# A minibinder against the helical surface of a GntR-type protein

The site on this HTH gntR-type domain-containing protein from Roseobacteraceae poses a familiar chemical problem: leucines and isoleucines lie beside charged and polar side chains. A binder has to cover the greasy surface without stranding the charges around it.

Target sequence: MSRVKSKDITQSLRARIAEAEWGADQKLPNERELAQEYGVARNTVRRAISELSEQGILTRHVGRSTVINETAVLGSNDLSDIIRSLNEISPFDIMNMRLIIEPQAAASAATMGSDSELEAMEEIHQQSIEMEDREKFETLDMAFHEAIFAATRNELLRNLNEISVIVRRRATVAAIRKNGFSEARRIESIAQHRSILDALKARNPEAAAEAMKLHLAVRSRNIFGGDTPDHMPIGQVL

Starting binder: MSERRRRALRGLLRARRRLRRAARTGASLEEYERVFEELIRRYEEYTGEPVDETVYELLRVIYRIKYLLAQ

This is the structural model for those sequences.
């Protein structure tokens, strides 16, 4: 067995800290205890502890136990980091995600969807035709797209769409507070959903993808690319 | 760190370990989601603030994806 270096001890300690071996008390065993455990000189452990302290993983105190910093105990992929990332998702990110995945989901649904699933999509579409309430219309819009994802028979795609829906619902509430609902955009969406449904019922994957792509391109333009004084990305219905 | 915060941190770390174990040992999705709910509850106790409802729903989907990928 080769000689144990302080770098190896540093890597070992970092891994044990990330697994919260000492997390409850957040105190590292002292240098003597670690040196005995690793079978090395105390100076070798001291050097590893110094390196971890410089990295912000440990805090040393004169005459006291070395403390493991809370961020190090929570580790990478920590819930706080994930929450921070989720709070940074923009409306633009969601529309881009939709443009990438939804045309392909429509193509798959044209092939994989059952006749009863296509009929369910038709029923949602018929309800939206008469739905003048802004929030309820957008809920039906989301249900229409969700039904397409369900028809792909791909559970991962359904979950990815659910992420989009969650963010869109929040954006819808904000937009209702700030801006009006456009009847012209509602009528436009209804016509575009008809084109998608016709392609799905024709079992034409390429036409379904193209119809969905065109629909989403129009929605993206309405949200981000319009020259009207009142079009703003913040608070827009996605 | 206060005693209350330290107890909350212990609970959070325990829930995290339980969740990771449930995914690896073939627990049902329903069982996994119950442990996820406990994880978030412990996180809220630790931070002293509730997790935003939208963020909570996104976390649920993310953790469900983690579960599905571990199978």
């Amino acid at each position: 067995m080769s000689r144990v270096k302080s770098k190896d001890i540093t890597q070992s300690l970092r891994a044990r800290i990330a697994e919260a071996e000492w997390g409850a008390d957040q105190k590292l065993p002292n240098e003597r205890e670690l040196a005995q455990e690793y079978g090395v000189a105390r100076n070798t452990v001291r050097r590893a502890i110094s390196e971890l302290s410089e990295q912000g993983i440990l805090t040393r105190h004169v005459g006291r136990s070395t403390v493991i910093n809370e961020t190090a105990v929570l580790g990478s992929n920590d819930l706080s980091d994930i929450i921070r990332s989720l709070n940074e998702i923009s409306p633009f990110d969601i529309m881009n995600m939709r443009l990438i995945i939804e045309p392909q989901a429509a193509a798959s649904a044209a092939t994989m969807g059952s006749d009863s699933e296509l009929e369910a999509m038709e029923e949602i579409h018929q309800q939206s035709i008469e739905m003048e309430d802004r929030e309820k219309f957008e809920t039906l819009d989301m249900a229409f797209h969700e039904a397409i994802f369900a028809a792909t028979r791909n559970e991962l795609l359904r979950n990815l769409n659910e992420i989009s829906v969650i963010v869109r619902r929040r954006a819808t509430v904000a937009a209702i507070r700030k801006n009006g609902f456009s009847e012209a955009r509602r009528i436009e969406s209804i016509a575009q959903h008809r084109s998608i449904l016709d392609a799905l019922k024709a079992r034409n994957p390429e036409a379904a993808a193209e119809a969905m792509k065109l629909h989403l391109a129009v929605r993206s333009r309405n949200i981000f690319g319009g020259d009207t004084p009142d079009h703003m990305p913040i608070g827009q219905v996605l | 760190m206060s005693e209350r915060r330290r107890r909350a941190l212990r609970g959070l770390l325990r829930a995290r370990r339980r969740l990771r174990r449930a995914a690896r040992t073939g627990a049902s999705l329903e069982e996994y989601e119950r442990v996820f709910e406990e994880l978030i509850r412990r996180y809220e106790e630790y931070t002293g603030e509730p997790v935003d409802e939208t963020v909570y729903e996104l976390l649920r989907v993310i953790y469900r994806i983690k579960y599905l990928l571990a199978q």

The binder has 71 residues and three helices. Every structure and binding effect here is inferred by computation, and none is observed. Each step alters the incumbent, the best design so far, and is judged against it. Substitutions are always in the binder.

## Around target L79

Step 1 makes four substitutions: L to N at position 9, I to W at 40, D to I at 52 and Y to I at 63. Once they are introduced, the predicted interaction weakens sharply. The original residues touch target L74, L79 and R170, but the variant has no reliable pose, so the loss cannot be traced to any one contact.

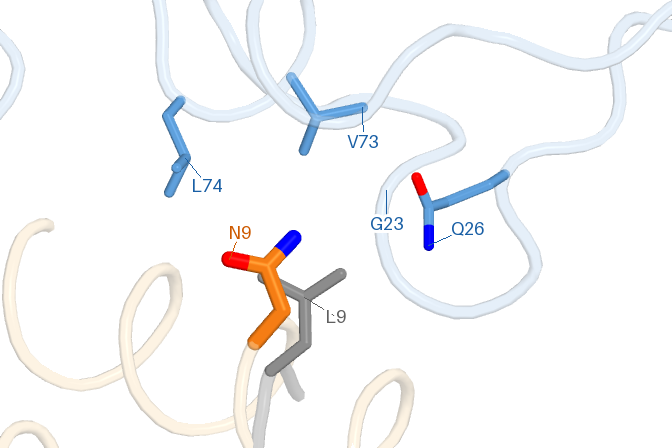
L to N at 9, overlaid on the earlier pose near target G23, Q26, V73 and L74, with the old side chain gray, the new orange and the target blue. In every panel, a dashed line is a polar contact in that particular model; the text counts only contacts that most of the models share.

Step 2 is Y to M at position 43, in helix 2. For this variant, predicted affinity declines. Tyrosine lies against target L79, S80 and I83 and hydrogen-bonds to S80, whereas methionine reaches only L79. A broad ring probably covers this patch better than a thin, flexible chain.

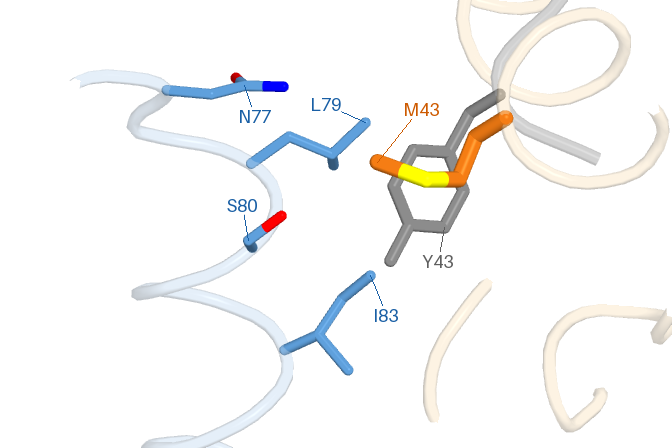
Y to M at 43, with target N77, L79, S80 and I83.

Step 3 combines L to M at position 13, I to D at 40, L to R at 59 and I to L at 65. In silico, this looks like a major downgrade. The pose shifts, and D40 loses target L79. Binder L59 meets target L79, I82, I83 and L86, while arginine keeps only L79; the other two positions each shed a contact. Placing charges against hydrophobic surface is the likely cost.

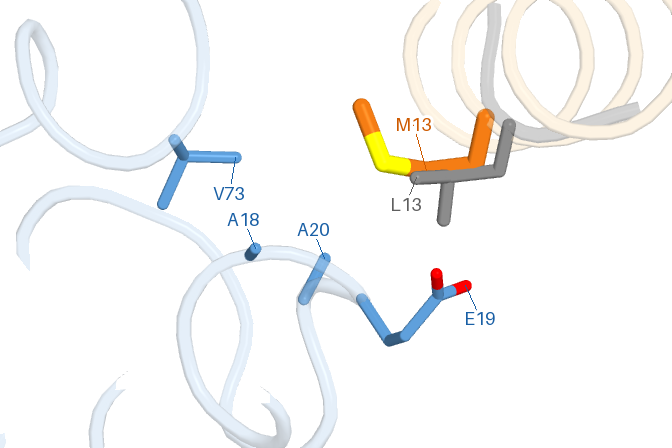
L to M at 13, with the old binder overlaid on the new pose, near target A18, E19, A20 and V73.

## The start of helix 3 and the helix 1 flank

Step 4 is V to M at position 55, in helix 3. With it, the modelled interaction strengthens, and this becomes the incumbent. Both side chains rest on target I83 and L86, though the longer methionine may fit them more closely. Binder E57 also gains a salt bridge to target R169, and binder Y63 reaches target I82.

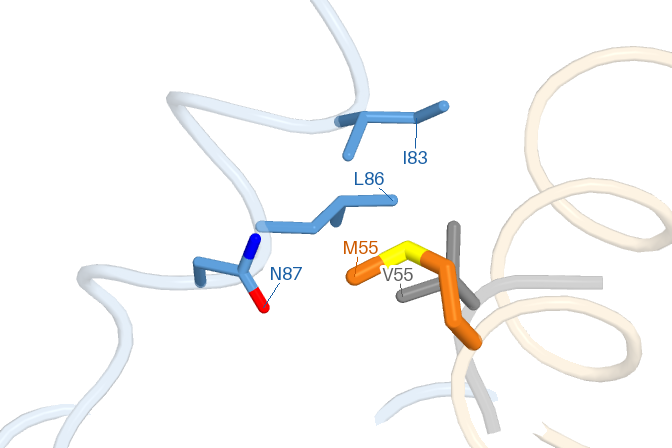
V to M at 55, with target I83, L86 and N87.

Step 5 is R to E at position 14, in helix 1. Predicted affinity holds steady, and the incumbent stays. Neither residue keeps a stable contact with the target, which probably explains why reversing the charge matters so little.

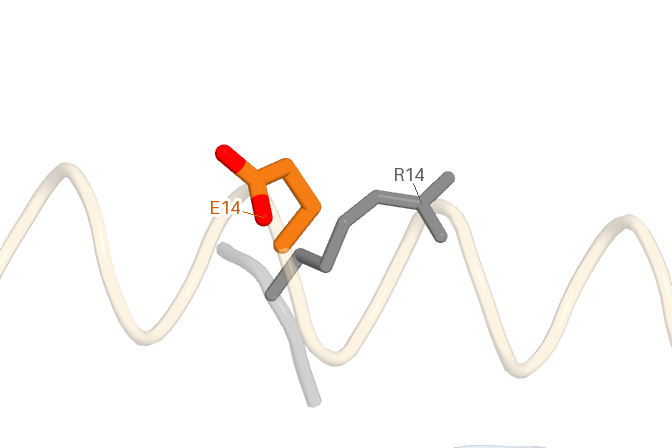
R to E at 14, with no target residue close enough to draw.

Step 6 brings L to I at position 13, R to E at 17, M to Q at 55 and E to M at 57. The calculation suggests a downgrade. Binder I13 adds contacts, but E17 loses arginine's hydrogen bonds to the backbone of target E19 and A20. Binder Q55 trades packing on target I83 and L86 for a hydrogen bond to N87, and M57 cannot form the salt bridge to target R169. Any of these losses could contribute.

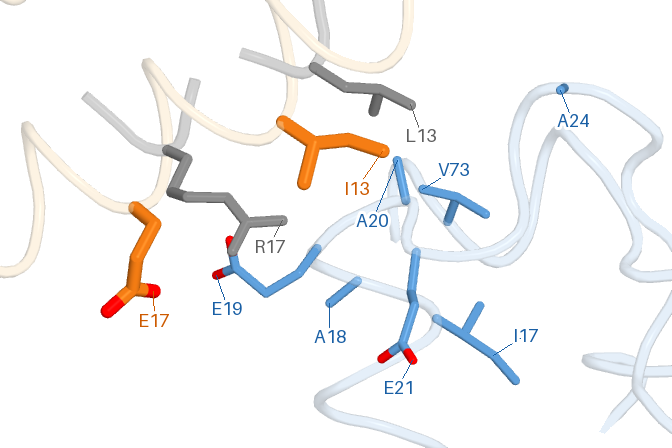
L to I at 13 and R to E at 17, near target E19, A20 and V73.

Step 7 makes L to Y at position 12, L to I at 13 and T to D at 54. The predicted interaction strengthens, and all three carry forward. Binder L12 only grazes target L74, whereas tyrosine lies across L74, D78 and L79, hydrogen-bonding to D78 and the L79 backbone. A ring with a polar tip suits such mixed surface. Binder D54 stays against target R170 and adds a salt bridge to R169, while I13 makes only glancing contacts. Positions 12 and 54 are plausible contributors, but neither is isolated.

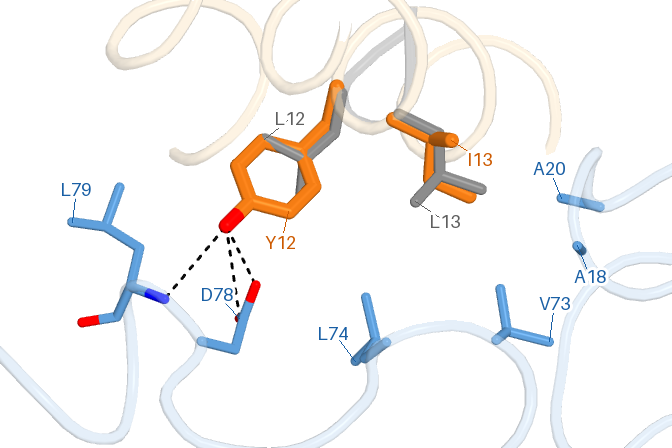
L to Y at 12 and L to I at 13, with the old binder overlaid on the new pose, near target V73, L74, D78 and L79.

## The borders of the hydrophobic patch

Step 8 is L to R at position 9, V to Y at 61 and Y to W at 63. Computed affinity declines. Binder R9 leaves target A20 and G23 for a salt bridge to E70, while Y61 adds target I166 and W63 adds target I82. These gains do not explain the result, although binder R64 does lose its hydrogen bond to target N159, perhaps displaced by the added bulk.

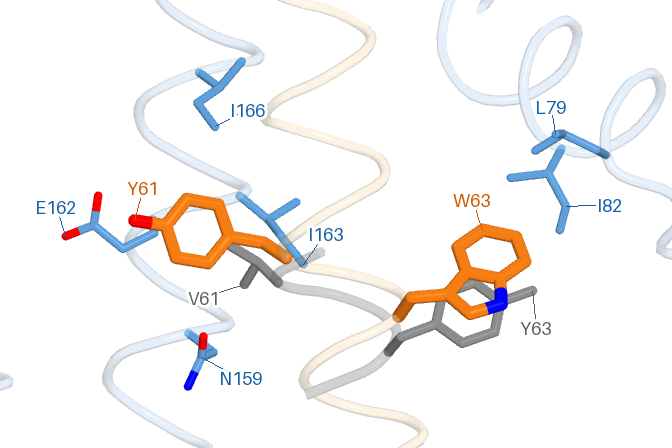
V to Y at 61 and Y to W at 63, with target L79, I82, N159, E162, I163 and I166.

Step 9 is D to G at position 52, in the loop before helix 3. In silico it looks like a wash, and it is not kept. The salt bridge to target R170 disappears, so this ion pair seems to contribute little, perhaps because water competes for both charges.

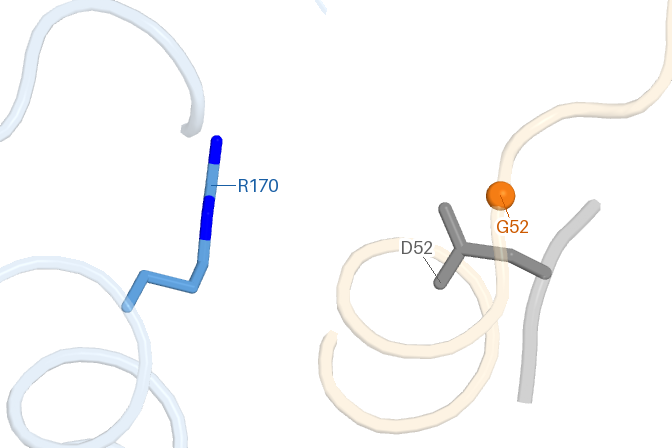
D to G at 52, with target R170.

Step 10 combines Y to T at position 46, M to L at 55 and Y to I at 63. The modelled interaction weakens greatly. Binder L55 still meets target I83 and L86, and T46 exchanges faint contacts with target A24 and E70 for L74. Binder I63 loses target L79. Removing two rings may leave gaps, but the contacts hardly account for so large a fall.

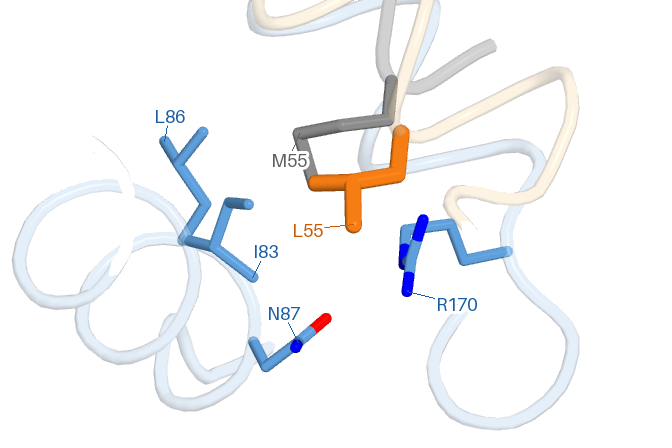
M to L at 55, with target I83, L86, N87 and R170.

Step 11 is R to G at position 64, late in helix 3. Predicted affinity drops. Arginine hydrogen-bonds to target N159 and pairs with E162; glycine does neither. Glycine also tends to destabilize helices, so both effects may count.

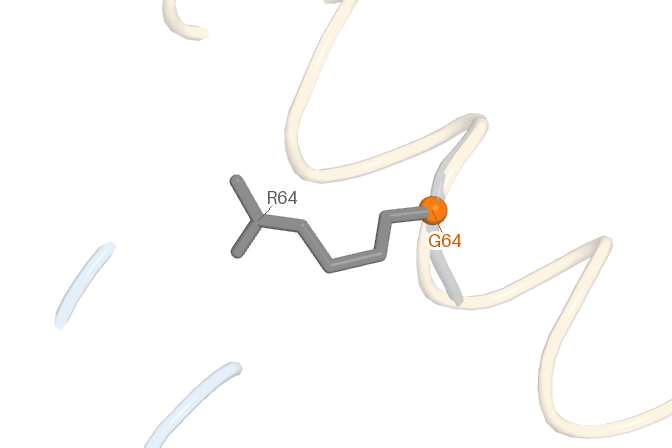
R to G at 64, with the old binder overlaid on the new pose and no target residue close enough to draw.

## The helix 3 face

Step 12 makes E to H at position 57, L to Q at 58, L to I at 59 and L to P at 68. This looks like a severe downgrade in the model. Binder L58 spans target L86, I163, I166 and V167. Glutamine hydrogen-bonds to the I163 backbone but packs only on L86 and I166. Binder I59 keeps leucine's partners, while H57 and P68 lose marginal contacts. A polar amide in this greasy hollow and a helix-breaking proline are both suspects.

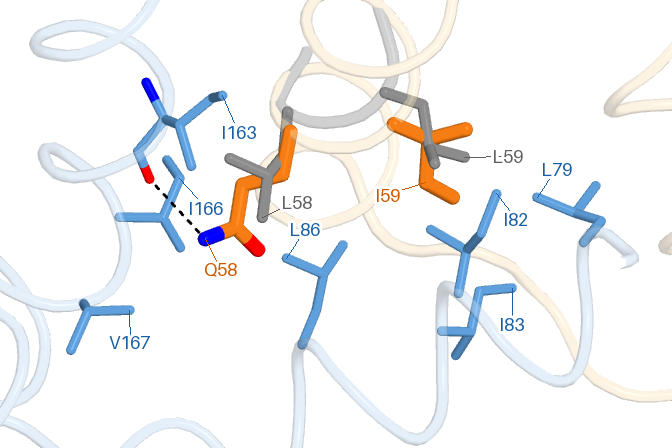
L to Q at 58 and L to I at 59, with target L79, I83, L86, I163, I166 and V167.

Step 13 brings R to E at position 14, D to E at 54, M to E at 55 and V to A at 61. The predicted interaction weakens. Binder E14 touches nothing steadily. Binder E54 and E55 both pair with target R170, but the former loses R169 and the latter L86, and the small A61 no longer reaches target N159. The new ion pairs apparently fail to repay the lost contacts.

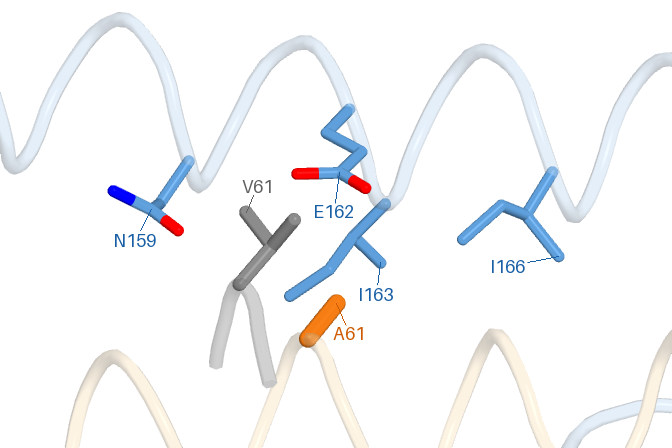
V to A at 61, with target N159, E162, I163 and I166.

## Helices 1 and 2

Step 14 is Y to F at position 43. Computed affinity is about unchanged, and tyrosine stays. Phenylalanine keeps the packing on target L79, S80 and I83 without the hydrogen bond. Taken with the methionine result, this suggests that the ring matters more than the hydroxyl.

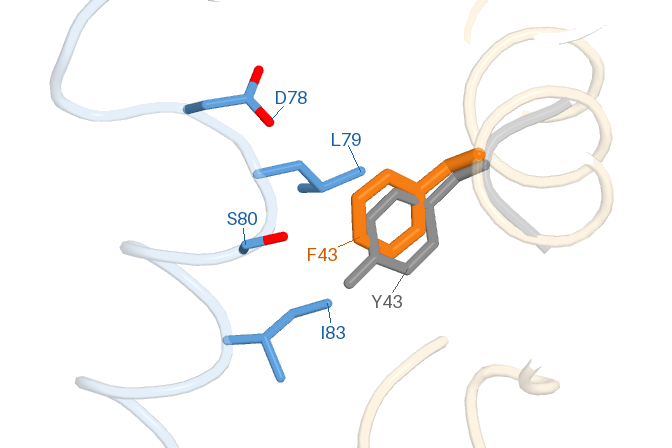
Y to F at 43, with target D78, L79, S80 and I83.

Step 15 combines R to G at position 10, R to E at 14, L to Y at 39 and D to R at 52. The calculation points to an upgrade, and this becomes the incumbent. Binder Y39 settles on target L79, which leucine only brushes. Binder R52 gives up the salt bridge to target R170 and hydrogen-bonds to N87, despite the like charge nearby. Binder G10 loses target A20 and skims G23, A24 and Q26, E14 makes no lasting contact, and binder R5 gains a salt bridge to target E70. Fuller coverage of L79 may help, but the credit cannot be divided.

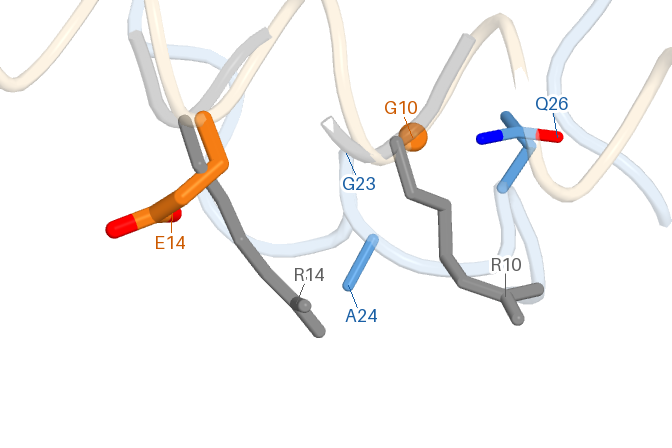
R to G at 10 and R to E at 14, with the old binder overlaid on the new pose, near target G23, A24 and Q26.

Step 16 is Y to A at position 12, R to K at 16, Y to F at 39 and L to E at 58. The predicted interaction weakens drastically, and no trustworthy pose emerges. In the incumbent, Y12 and R16 hold target L74 and D78, Y39 covers target L79, and L58 fills its hydrophobic hollow. Losing the ring at 12 and putting a charge at 58 are likely liabilities, though neither is tested alone.

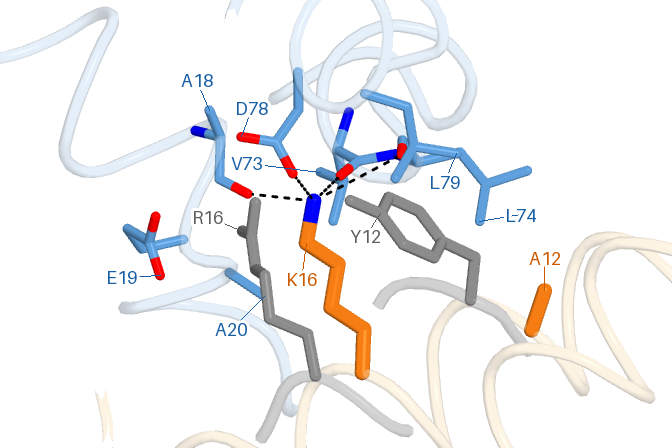
R to K at 16 and Y to A at 12, near target V73, L74, D78 and L79.

## The whole interface

The best design is that of step 15, which also carries the substitutions of steps 4 and 7. It is predicted to bind far better than the start, with a confidently modelled interface.

Final binder: MSERRRRALGGYIEARRRLRRAARTGASLEEYERVFEEYIRRYEEYTGEPVREDMYELLRVIYRIKYLLAQ

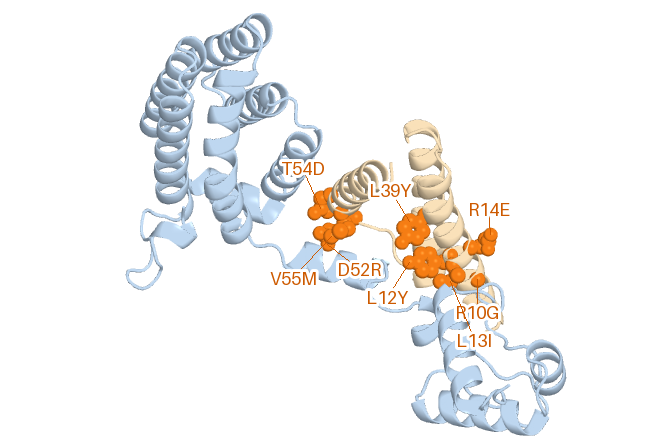
The final complex, with the target pale blue, the binder pale orange and side chains that differ from the start as orange spheres.

The predictions favor a hydrophobic helix 3. Binder M55, L58, L59, V61, I62 and I65 together cover target L79, I83, L86, L156, I163, I166 and V167, with methionine preferred to valine at 55. Helix 2 needs an aromatic ring at 43, and the best design also places tyrosines at 12 and 39, against target L74 and L79 respectively.

At the borders, the models favor keeping binder R64 beside target N159 and E162. Binder R16 holds target D78 and the V73 and L74 backbone, and binder D54 pairs with the target's arginines, though neither is tested alone. Positions 14 and 52 appear tolerant. What to avoid, judging mostly from combined substitutions, is polar or charged side chains at 55, 58 and 59, glycine or proline late in helix 3, and trading hydrophobic coverage for an extra hydrogen bond or salt bridge.